# Side-chain edits in a minibinder against an actinomycete isomerase-domain protein

The target was a mycothiol-dependent maleylpyruvate isomerase metal-binding domain-containing protein from Actinomycetes: MVGVTDPLALLRRAYGDLAGLLAGLPEHDAWTPSGCSGWTLLDLTQHLVYDAQRGLVALSTPEPGPPDTDAVGYWRAWQPAPGDDGVWRTLVVASAAEGFADLVGTYTATTRAVLVAADRVDPTDLVGTQGHVLTVADLLSSLTVETAVHHLDAVHRLDREGPASGPLAEVRRVLEGLHGGPLPTDWDDVTAALRATGRAPLTAGDRAALGPAAERLPLFG

The starting design was a minibinder of 67 residues: MLTREEMEELVEEGTEEAQAELSKSFRGLYQAYKKTKGKDPKKAKEYLELYEFLLELARENGFIKYF

Co-folded model of the target and the binder:
Amino acid sequence: MVGVTDPLALLRRAYGDLAGLLAGLPEHDAWTPSGCSGWTLLDLTQHLVYDAQRGLVALSTPEPGPPDTDAVGYWRAWQPAPGDDGVWRTLVVASAAEGFADLVGTYTATTRAVLVAADRVDPTDLVGTQGHVLTVADLLSSLTVETAVHHLDAVHRLDREGPASGPLAEVRRVLEGLHGGPLPTDWDDVTAALRATGRAPLTAGDRAALGPAAERLPLFG
Amino acid sequence: MLTREEMEELVEEGTEEAQAELSKSFRGLYQAYKKTKGKDPKKAKEYLELYEFLLELARENGFIKYF
């Protein structure tokens, strides 16, 4: 299978679906556990705002090159540092938010700004983020992967629709790149996202199919 | 509003529901502090101290995972 042919269209779908889902939730769902252990939906939404803001800043950060990473390598190099307090910062900032609806409004506005900014640049242009230089296309992939995986976290305890197949396929492509080969073929793309990232446990059959490679899971840190 | 003892019990419990209740307590304490800091500084200080206690408790126990 070839990779993504229109990364902006995928991101537009991923952002639109997640923003729409969050906007449709009642206020009391803000306190529901997310698939990110320790974060409620309110906390997760604050993190999503930060990631969209990263995208917006990157799109305003042109670099001369050469690129030092790509859509897959972006995730391989990153490990949480000892003493990283980003999780706690998210909780502190979320505790000060005016409310869930206001935070969702900020997410909606920020993601729309990312899409406008991305539409104004060539996908082969180079940008900088988090100490890396990559193409706009690969930046958009990173944002799509974040958004689709966290869409699964948002619906973790809710009876709501998960991410669309396009964004989930991009997640799988990136995960298979990190893995260095195909993930089990009996995994649908939701299962791949959950099991390869440690959000769901591996079965005994999974371990048999993966062999020694099972020891490299979970991916994304 | 949770007491220090109730916070410790939730950390020890360790379920997703307990973690969500602790997160909700972060917000409740901050909002209580914000509402009282200009009117009842002594009470506001108590809320801030509980907030700081909860933060330290959660960090010491490695309770929350980023991704």
């Amino acid at each position: 299978m070839v990779g993504v042919t229109d990364p902006l269209a995928l991101l537009r779908r991923a952002y639109g679906d997640l923003a729409g889902l969050l906007a449709g939730l009642p206020e009391h769902d803000a306190w529901t556990p997310s698939g990110c252990s320790g974060w409620t939906l309110l906390d997760l939404t604050q993190h999503l705002v930060y990631d969209a803001q990263r995208g917006l800043v990157a799109l305003s950060t042109p670099e001369p090159g050469p690129p030092d990473t790509d859509a897959v390598g972006y995730w391989r190099a990153w490990q949480p540092a000892p003493g990283d307090d980003g999780v706690w910062r998210t909780l502190v900032v979320a505790s000060a938010a005016e409310g869930f609806a206001d935070l969702v409004g900020t997410y909606t506005a920020t993601t729309r700004a990312v899409l406008v900014a991305a539409d104004r640049v060539d996908p082969t242009d180079l940008v900088g983020t988090q100490g890396h230089v990559l193409t706009v296309a690969d930046l958009l992939s990173s944002l799509t992967v974040e958004t689709a995986v966290h869409h699964l976290d948002a619906v973790h305890r809710l009876d709501r629709e998960g991410p669309a197949s396009g964004p989930l396929a991009e997640v799988r492509r990136v995960l298979e790149g990190l893995h260095g080969g195909p993930l089990p073929t009996d995994w649908d793309d939701v299962t791949a996202a959950l099991r390869a990232t440690g959000r769901a446990p591996l079965t005994a059959g999974d371990r048999a199919a993966l062999g020694p490679a099972a020891e490299r899971l979970p991916l994304f840190g | 509003m949770l007491t220090r003892e109730e916070m410790e019990e939730l950390v020890e419990e360790g379920t997703e529901e307990a973690q969500a209740e602790l997160s909700k307590s972060f917000r409740g304490l901050y909002q209580a502090y914000k509402k009282t800091k200009g009117k009842d500084p002594k009470k506001a200080k108590e809320y801030l101290e509980l907030y700081e206690f909860l933060l330290e408790l959660a960090r010491e126990n490695g309770f929350i995972k980023y991704f």

The site spanned both helices and loops of the target. One helix presented V87, W88, L91, V92 and S95 and led into a loop at A97. W31, L42 and the loop between them formed another part of the surface, which also took in W75, E146, H156, R157 and F220. All structures and outcomes described here were computed by predicting each complex and assessing its interface, and none was measured.

Each step edited the parent sequence, meaning the best design up to that point, and was compared with it.

## Helix 2 and the C-terminal loop

Step 1 made R27Y in helix 2 of the binder. The starting design could not be placed reliably on the target, so the arginine had no assignable contacts. Following the edit, predicted affinity increased greatly, and the variant became the parent sequence. Y27 lay against target W31, L42 and S95. An aromatic ring probably suited this largely nonpolar patch better than a flexible, charged side chain.

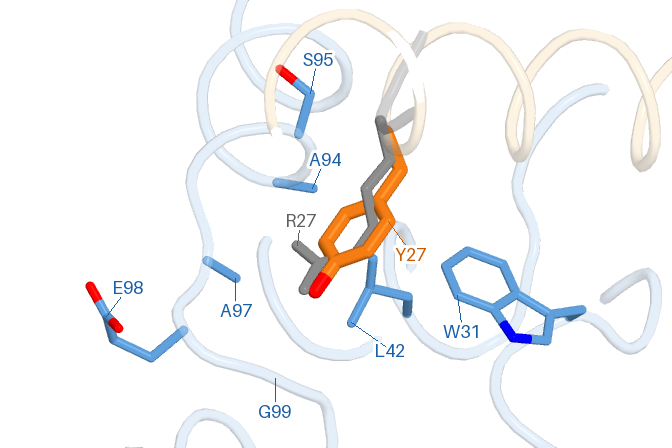
R27Y beside target W31, L42 and S95, with the old side chain in gray, the new one in orange and target residues in blue. These views use one predicted model apiece and draw its polar contacts as dashes; some don't hold up in repeat predictions, and the text doesn't count them.

Step 2 combined Q19F+I64V. In helix 2, Q19 had hydrogen-bonded to target S37 and the backbone of G38, while I64, in the binder's C-terminal loop, had touched target V87, W88 and L91. With these edits, modelled affinity fell sharply, and the parent sequence was kept. The variant had no dependable binding pose. Phenylalanine cannot make glutamine's hydrogen bonds and valine has less reach than isoleucine, but the two possible costs were not separated.

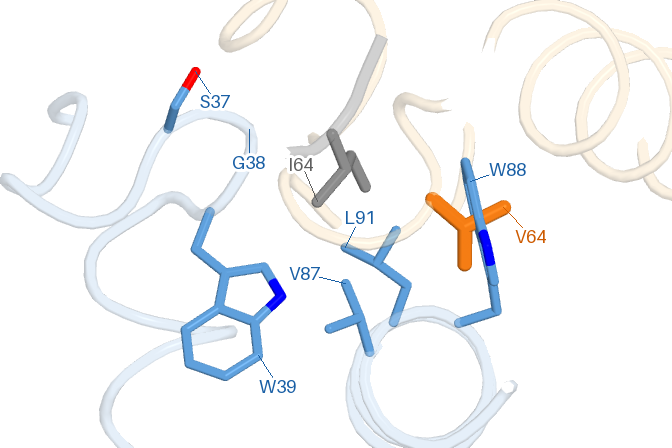
I64V near target V87, W88 and L91, with the variant laid onto the earlier design's pose.

Step 3 paired A20V+Y27W in helix 2, where A20 had rested on target P33 and Y27 on target W31, L42 and S95. The pair seemed to hurt predicted binding severely and was dropped. The binder again lacked a well-defined placement. Both edits added bulk, so crowding at either position was plausible.

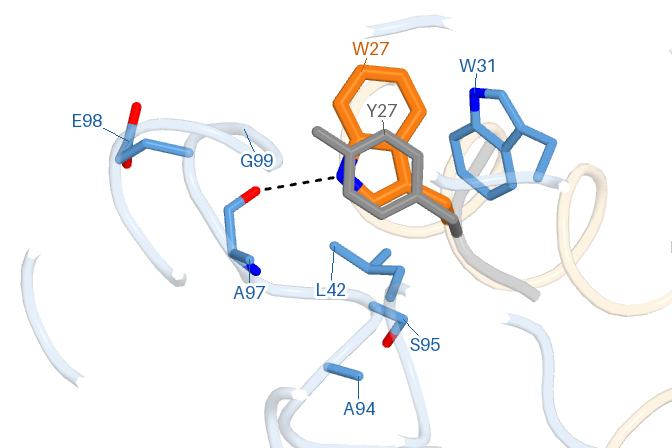
Y27W among target W31, L42, S95 and A97.

Step 4 made Q19T, replacing the glutamine that hydrogen-bonded to target S37 and G38. Computed affinity was roughly maintained, and the parent sequence stayed in place. The shorter T19 only grazed G38, and binder F67 lost its contact with target E146. The hydrogen bonds of Q19 therefore appeared dispensable, perhaps because polar groups on a loop can bond to water instead. Their loss alone was unlikely to explain step 2.

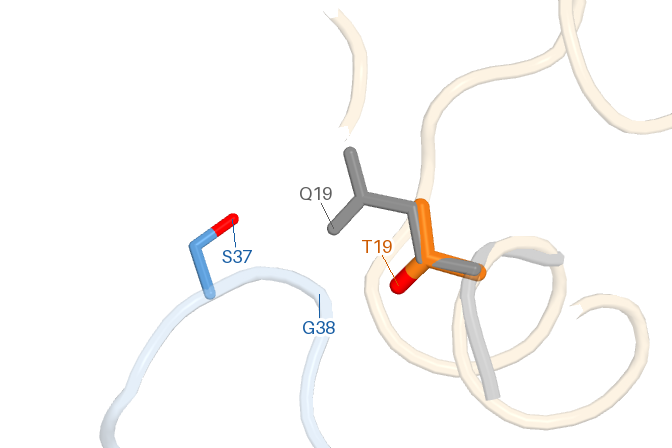
Q19T next to target S37 and G38.

## Helix 3 and the adjoining loop, opposite target W88

Step 5 introduced R59I in helix 3, where the arginine had leaned on target W88. With this edit, predicted affinity stayed about where it was, and R59 was retained. I59 also met W88, suggesting that either a branched hydrocarbon or the long arginine side chain could cover this part of the indole ring.

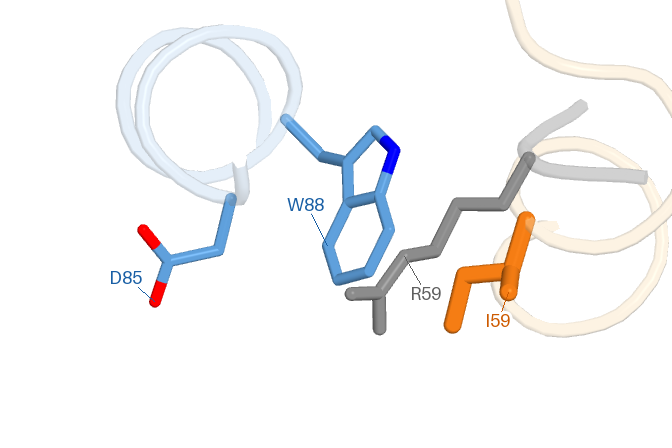
R59I with target D85 and W88.

Step 6 changed two neighbouring loop residues with G62I+F63E. G62 had made no consistent contact, and F63 had touched target W88. The pair seemed to help modelled binding and was carried forward. I62 now lay on W88, while E63 only brushed target S37. Binder F26 also reached W88, and binder Y66 gained contacts with target W39 and H47. The loop may have settled more favorably once its nonpolar contact moved from position 63 to 62, although neither edit was tested alone.

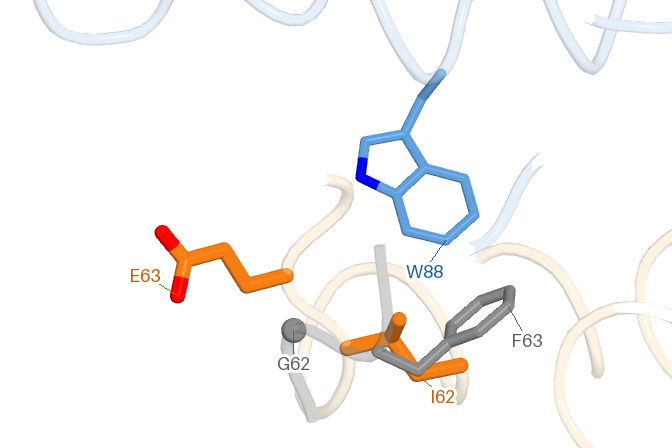
G62I+F63E around target W88, with the old binder laid onto the new pose.

Step 7 made A58M in helix 3, at an alanine that had contacted target W88. Relative to the parent sequence, predicted affinity increased, and the edit was adopted. M58 touched both W88 and L91 of the target. Binder F26 exchanged W88 for target V92 and S95, and binder Y27 gained a hydrogen bond to the backbone of target A97. The long, flexible methionine probably filled nonpolar space that alanine could not reach.

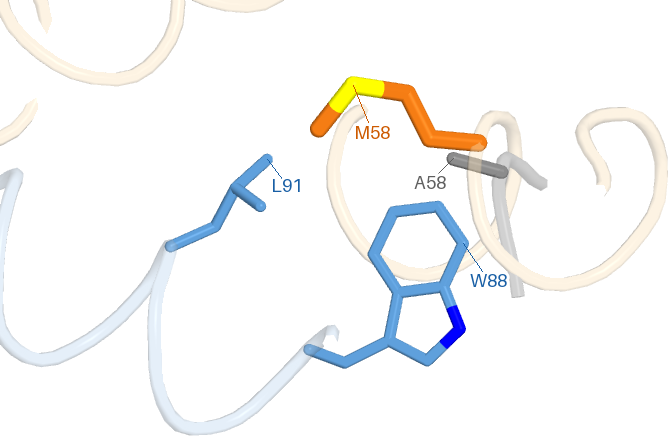
A58M beside target W88 and L91.

## The surface around target W31 and S95, and the binder's tail

Step 8 tested Y30T in helix 2, where the tyrosine had covered target S95 and A96. With this edit, computed affinity held about level, and Y30 was kept. T30 touched the same residues and added a hydrogen bond to S95. However, binder Y51 lost its hydrogen bond and packing with S95, and binder L55 left target W88. The gain and the losses may have offset each other.

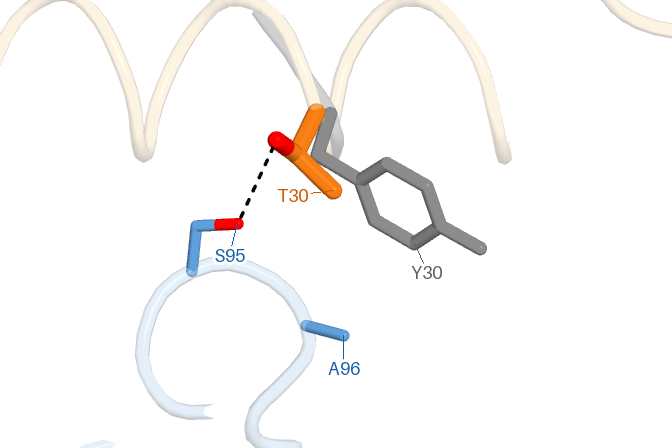
Y30T with target S95 and A96.

Step 9 combined K24I+Y27W in helix 2. K24 had touched target W31, and Y27 had sat against W31, L42 and S95 while bonding to the A97 backbone. The edits seemed to hurt predicted binding greatly and were discarded. Both new residues kept their predecessors' contacts, and the one loss, binder L55 on target W88, had been tolerated in step 8. The contacts thus did not explain the result. Y27W was shared with step 3, which cast suspicion on tryptophan without isolating it.

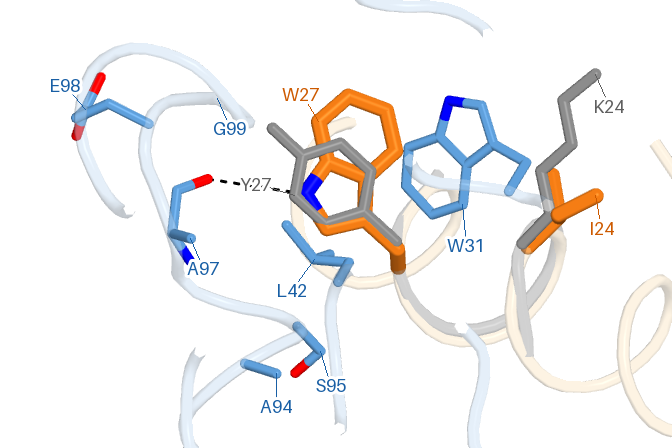
K24I+Y27W near target W31, L42, S95 and A97.

Step 10 made I64P in the binder's loop, where the isoleucine by then touched target G38, W39, V87 and W88. Modelled affinity was essentially maintained, and the parent sequence was unchanged. P64 kept only V87 and W88, while binder K65 formed a backbone-to-backbone hydrogen bond with target S37. Binder Q19 lost its bond to S37, and binder Y66 and F67 parted from target W78 and F220, respectively. Proline's restricted backbone and the new bond may have compensated for these losses.

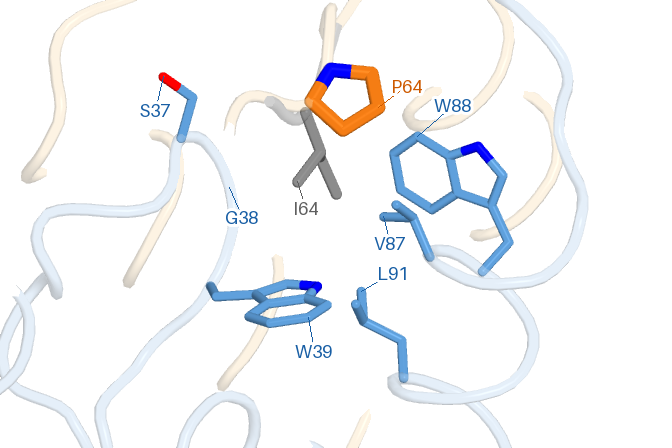
I64P among target S37, G38, W39, V87 and W88.

Step 11 applied K24L+Y27I to the two helix 2 residues that met target W31, of which Y27 also reached L42, S95 and A97. With this pair, predicted affinity fell steeply, and neither edit was kept. L24 and I27 preserved the packing partners, but the hydrogen bond to the A97 backbone disappeared. Binder Q31 also lost its bond to that backbone, and binder Q19 and Y51 no longer rested on target G38 and S95, respectively. Loss of the tyrosine ring and hydroxyl was a plausible cause, although replacing K24 could have contributed both here and in step 9.

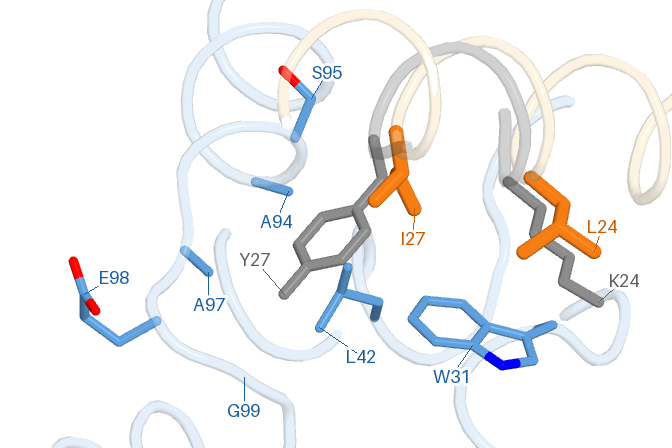
K24L+Y27I beside target W31, L42, S95 and A97.

## The target's W88 helix and the surrounding contacts

Step 12 introduced F26Q+L55E. F26, in helix 2, had lain against target L91, V92 and S95, and L55, in helix 3, against target W88 and V92. The pair seemed to hurt computed binding and was set aside. Q26 made only marginal contact with L91 and S95, as did E55 with V92. Binder M58 lost target L91, binder I62 lost W88, and binder Y51 lost its bond to S95. Polar side chains probably matched this hydrophobic face poorly, though each edit's share was unknown.

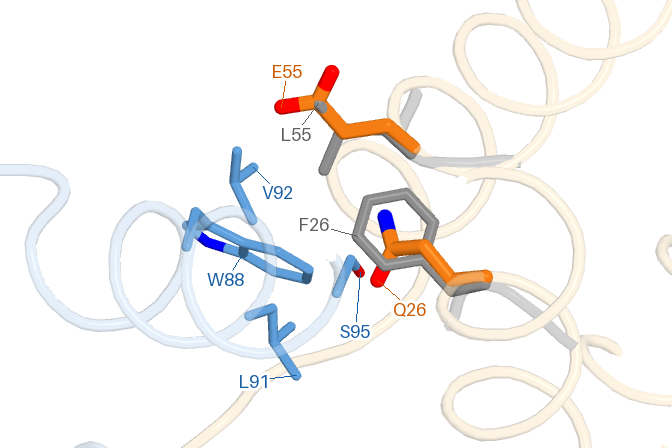
F26Q+L55E facing target W88, L91, V92 and S95.

Step 13 made F67T at the binder's C-terminus, where the ring had touched target W75, E146, V149, H150 and F220. Following the edit, predicted affinity was about the same, and F67 remained. T67 kept W75 and F220 and formed a backbone hydrogen bond with target R199. That bond may have made up for the smaller side chain, or packing by a terminal residue may have mattered little.

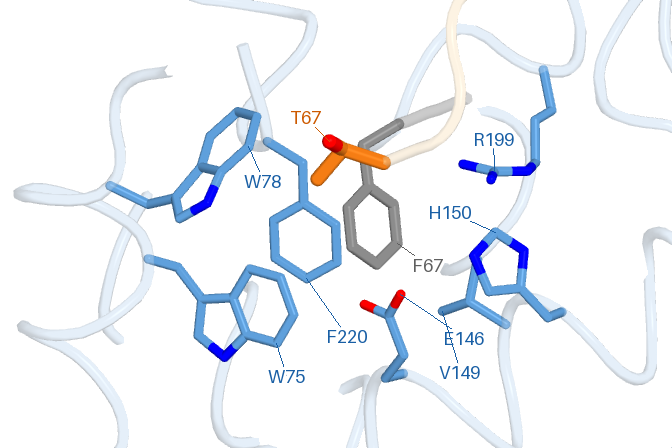
F67T among target W75, E146, V149, H150, R199 and F220.

Step 14 tested Y27Q alone, replacing the tyrosine that contacted target W31, L42, S95 and the A97 backbone. With this edit, modelled affinity fell far below that of the parent sequence, which was retained. Q27 touched W31 and S95 but neither reached L42 nor bonded to A97. Binder Y51, L55 and M58 also lost packing with target S95, W88 and L91, respectively. The single edit isolated the importance of position 27, where tyrosine probably supplied both a flat packing surface and a well-placed hydroxyl.

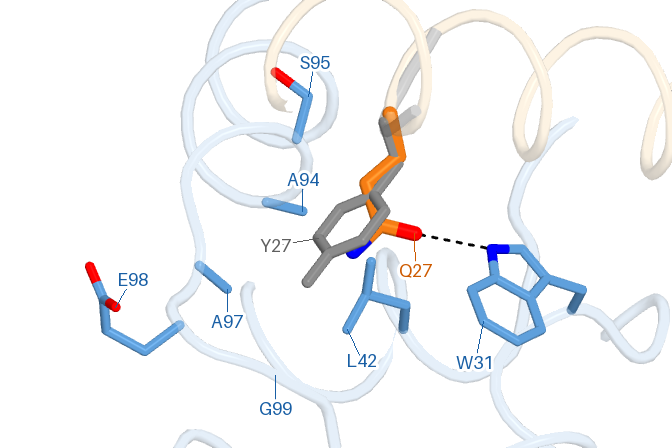
Y27Q near target W31, L42, S95 and A97.

Step 15 made A20I in helix 2, opposite target P33, which the alanine had touched. The edit seemed to hurt predicted binding and was not adopted. I20 still met P33, but binder E16 lost its hydrogen bond to target H156 and its packing against H156 and R157. The larger, branched side chain may have held this part of the helix away from the target, a reading also compatible with A20V in step 3.

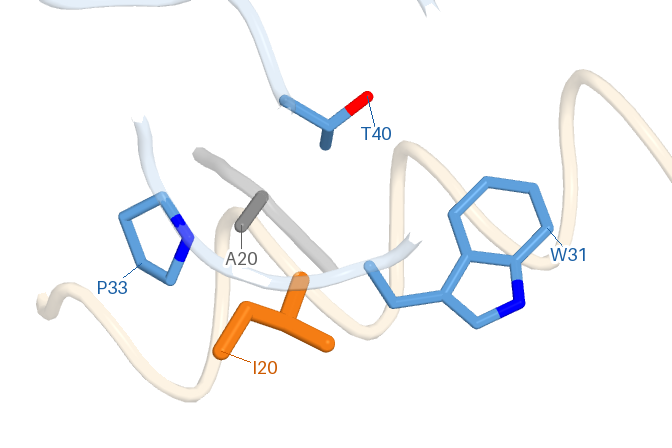
A20I with target W31, P33 and T40.

Step 16 introduced M58R in helix 3, where the methionine had spanned target W88 and L91. Computed affinity decreased relative to the parent sequence, so M58 stayed. R58 kept W88 but not L91, binder I62 came off W88, and binder Q19 lost its bond to target S37. Length alone seemed insufficient, probably because a charged tip was a poor partner for leucine. Of the three residues examined here, only methionine reached L91.

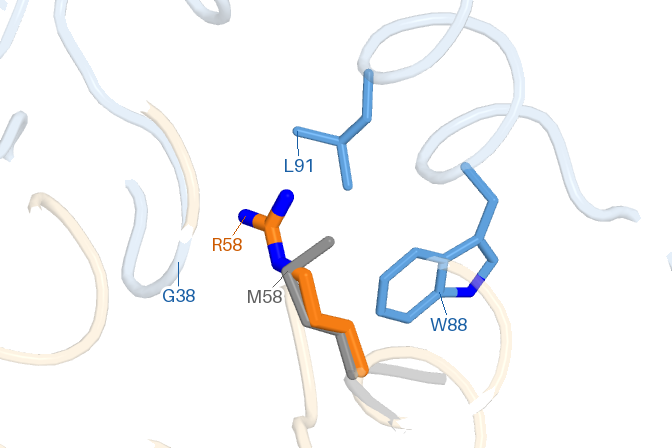
M58R beside target G38, W88 and L91.

## The whole interface

The best design carried R27Y+A58M+G62I+F63E: MLTREEMEELVEEGTEEAQAELSKSFYGLYQAYKKTKGKDPKKAKEYLELYEFLLELMRENIEIKYF

Its predicted binding ranked far above that of the starting design, and its interface was modelled with confidence.

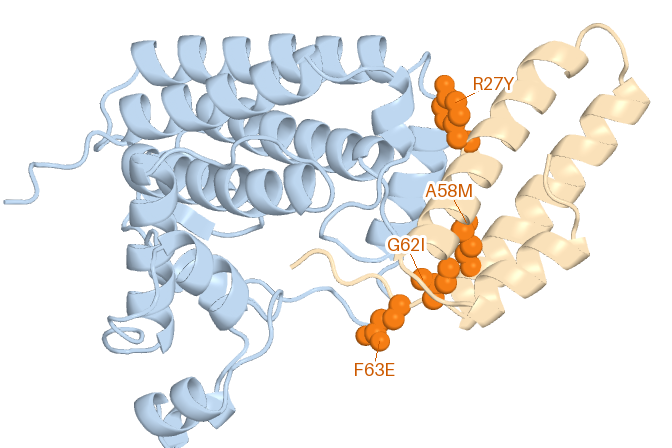
The whole final complex, with the target in pale blue, the binder in pale orange and side chains that differ from the start as orange spheres.

The predictions favored a binder anchored in two places. One was tyrosine at binder position 27, set against target W31, L42 and S95 and hydrogen-bonded to the A97 backbone. The other was nonpolar cover for target W88, L91 and V92, supplied by binder F26, L55, M58 and I62. A single edit supported methionine at 58, whereas I62 was tested only together with E63, and F26 and L55 only as a pair. The predictions also preferred a small residue at binder position 20, facing target P33.

Binder positions 19, 30, 59, 64 and 67 each accepted a substitution with little predicted change. Binder E16 and E17 formed modelled salt bridges with target R157, as did binder K34 with target E98, but these positions were not edited.

The predictions argued against glutamine at binder position 27, added bulk at 20, arginine at 58 and polar residues at both 26 and 55. They also strongly disfavored Q19F+I64V and every pair that put tryptophan or isoleucine in place of Y27.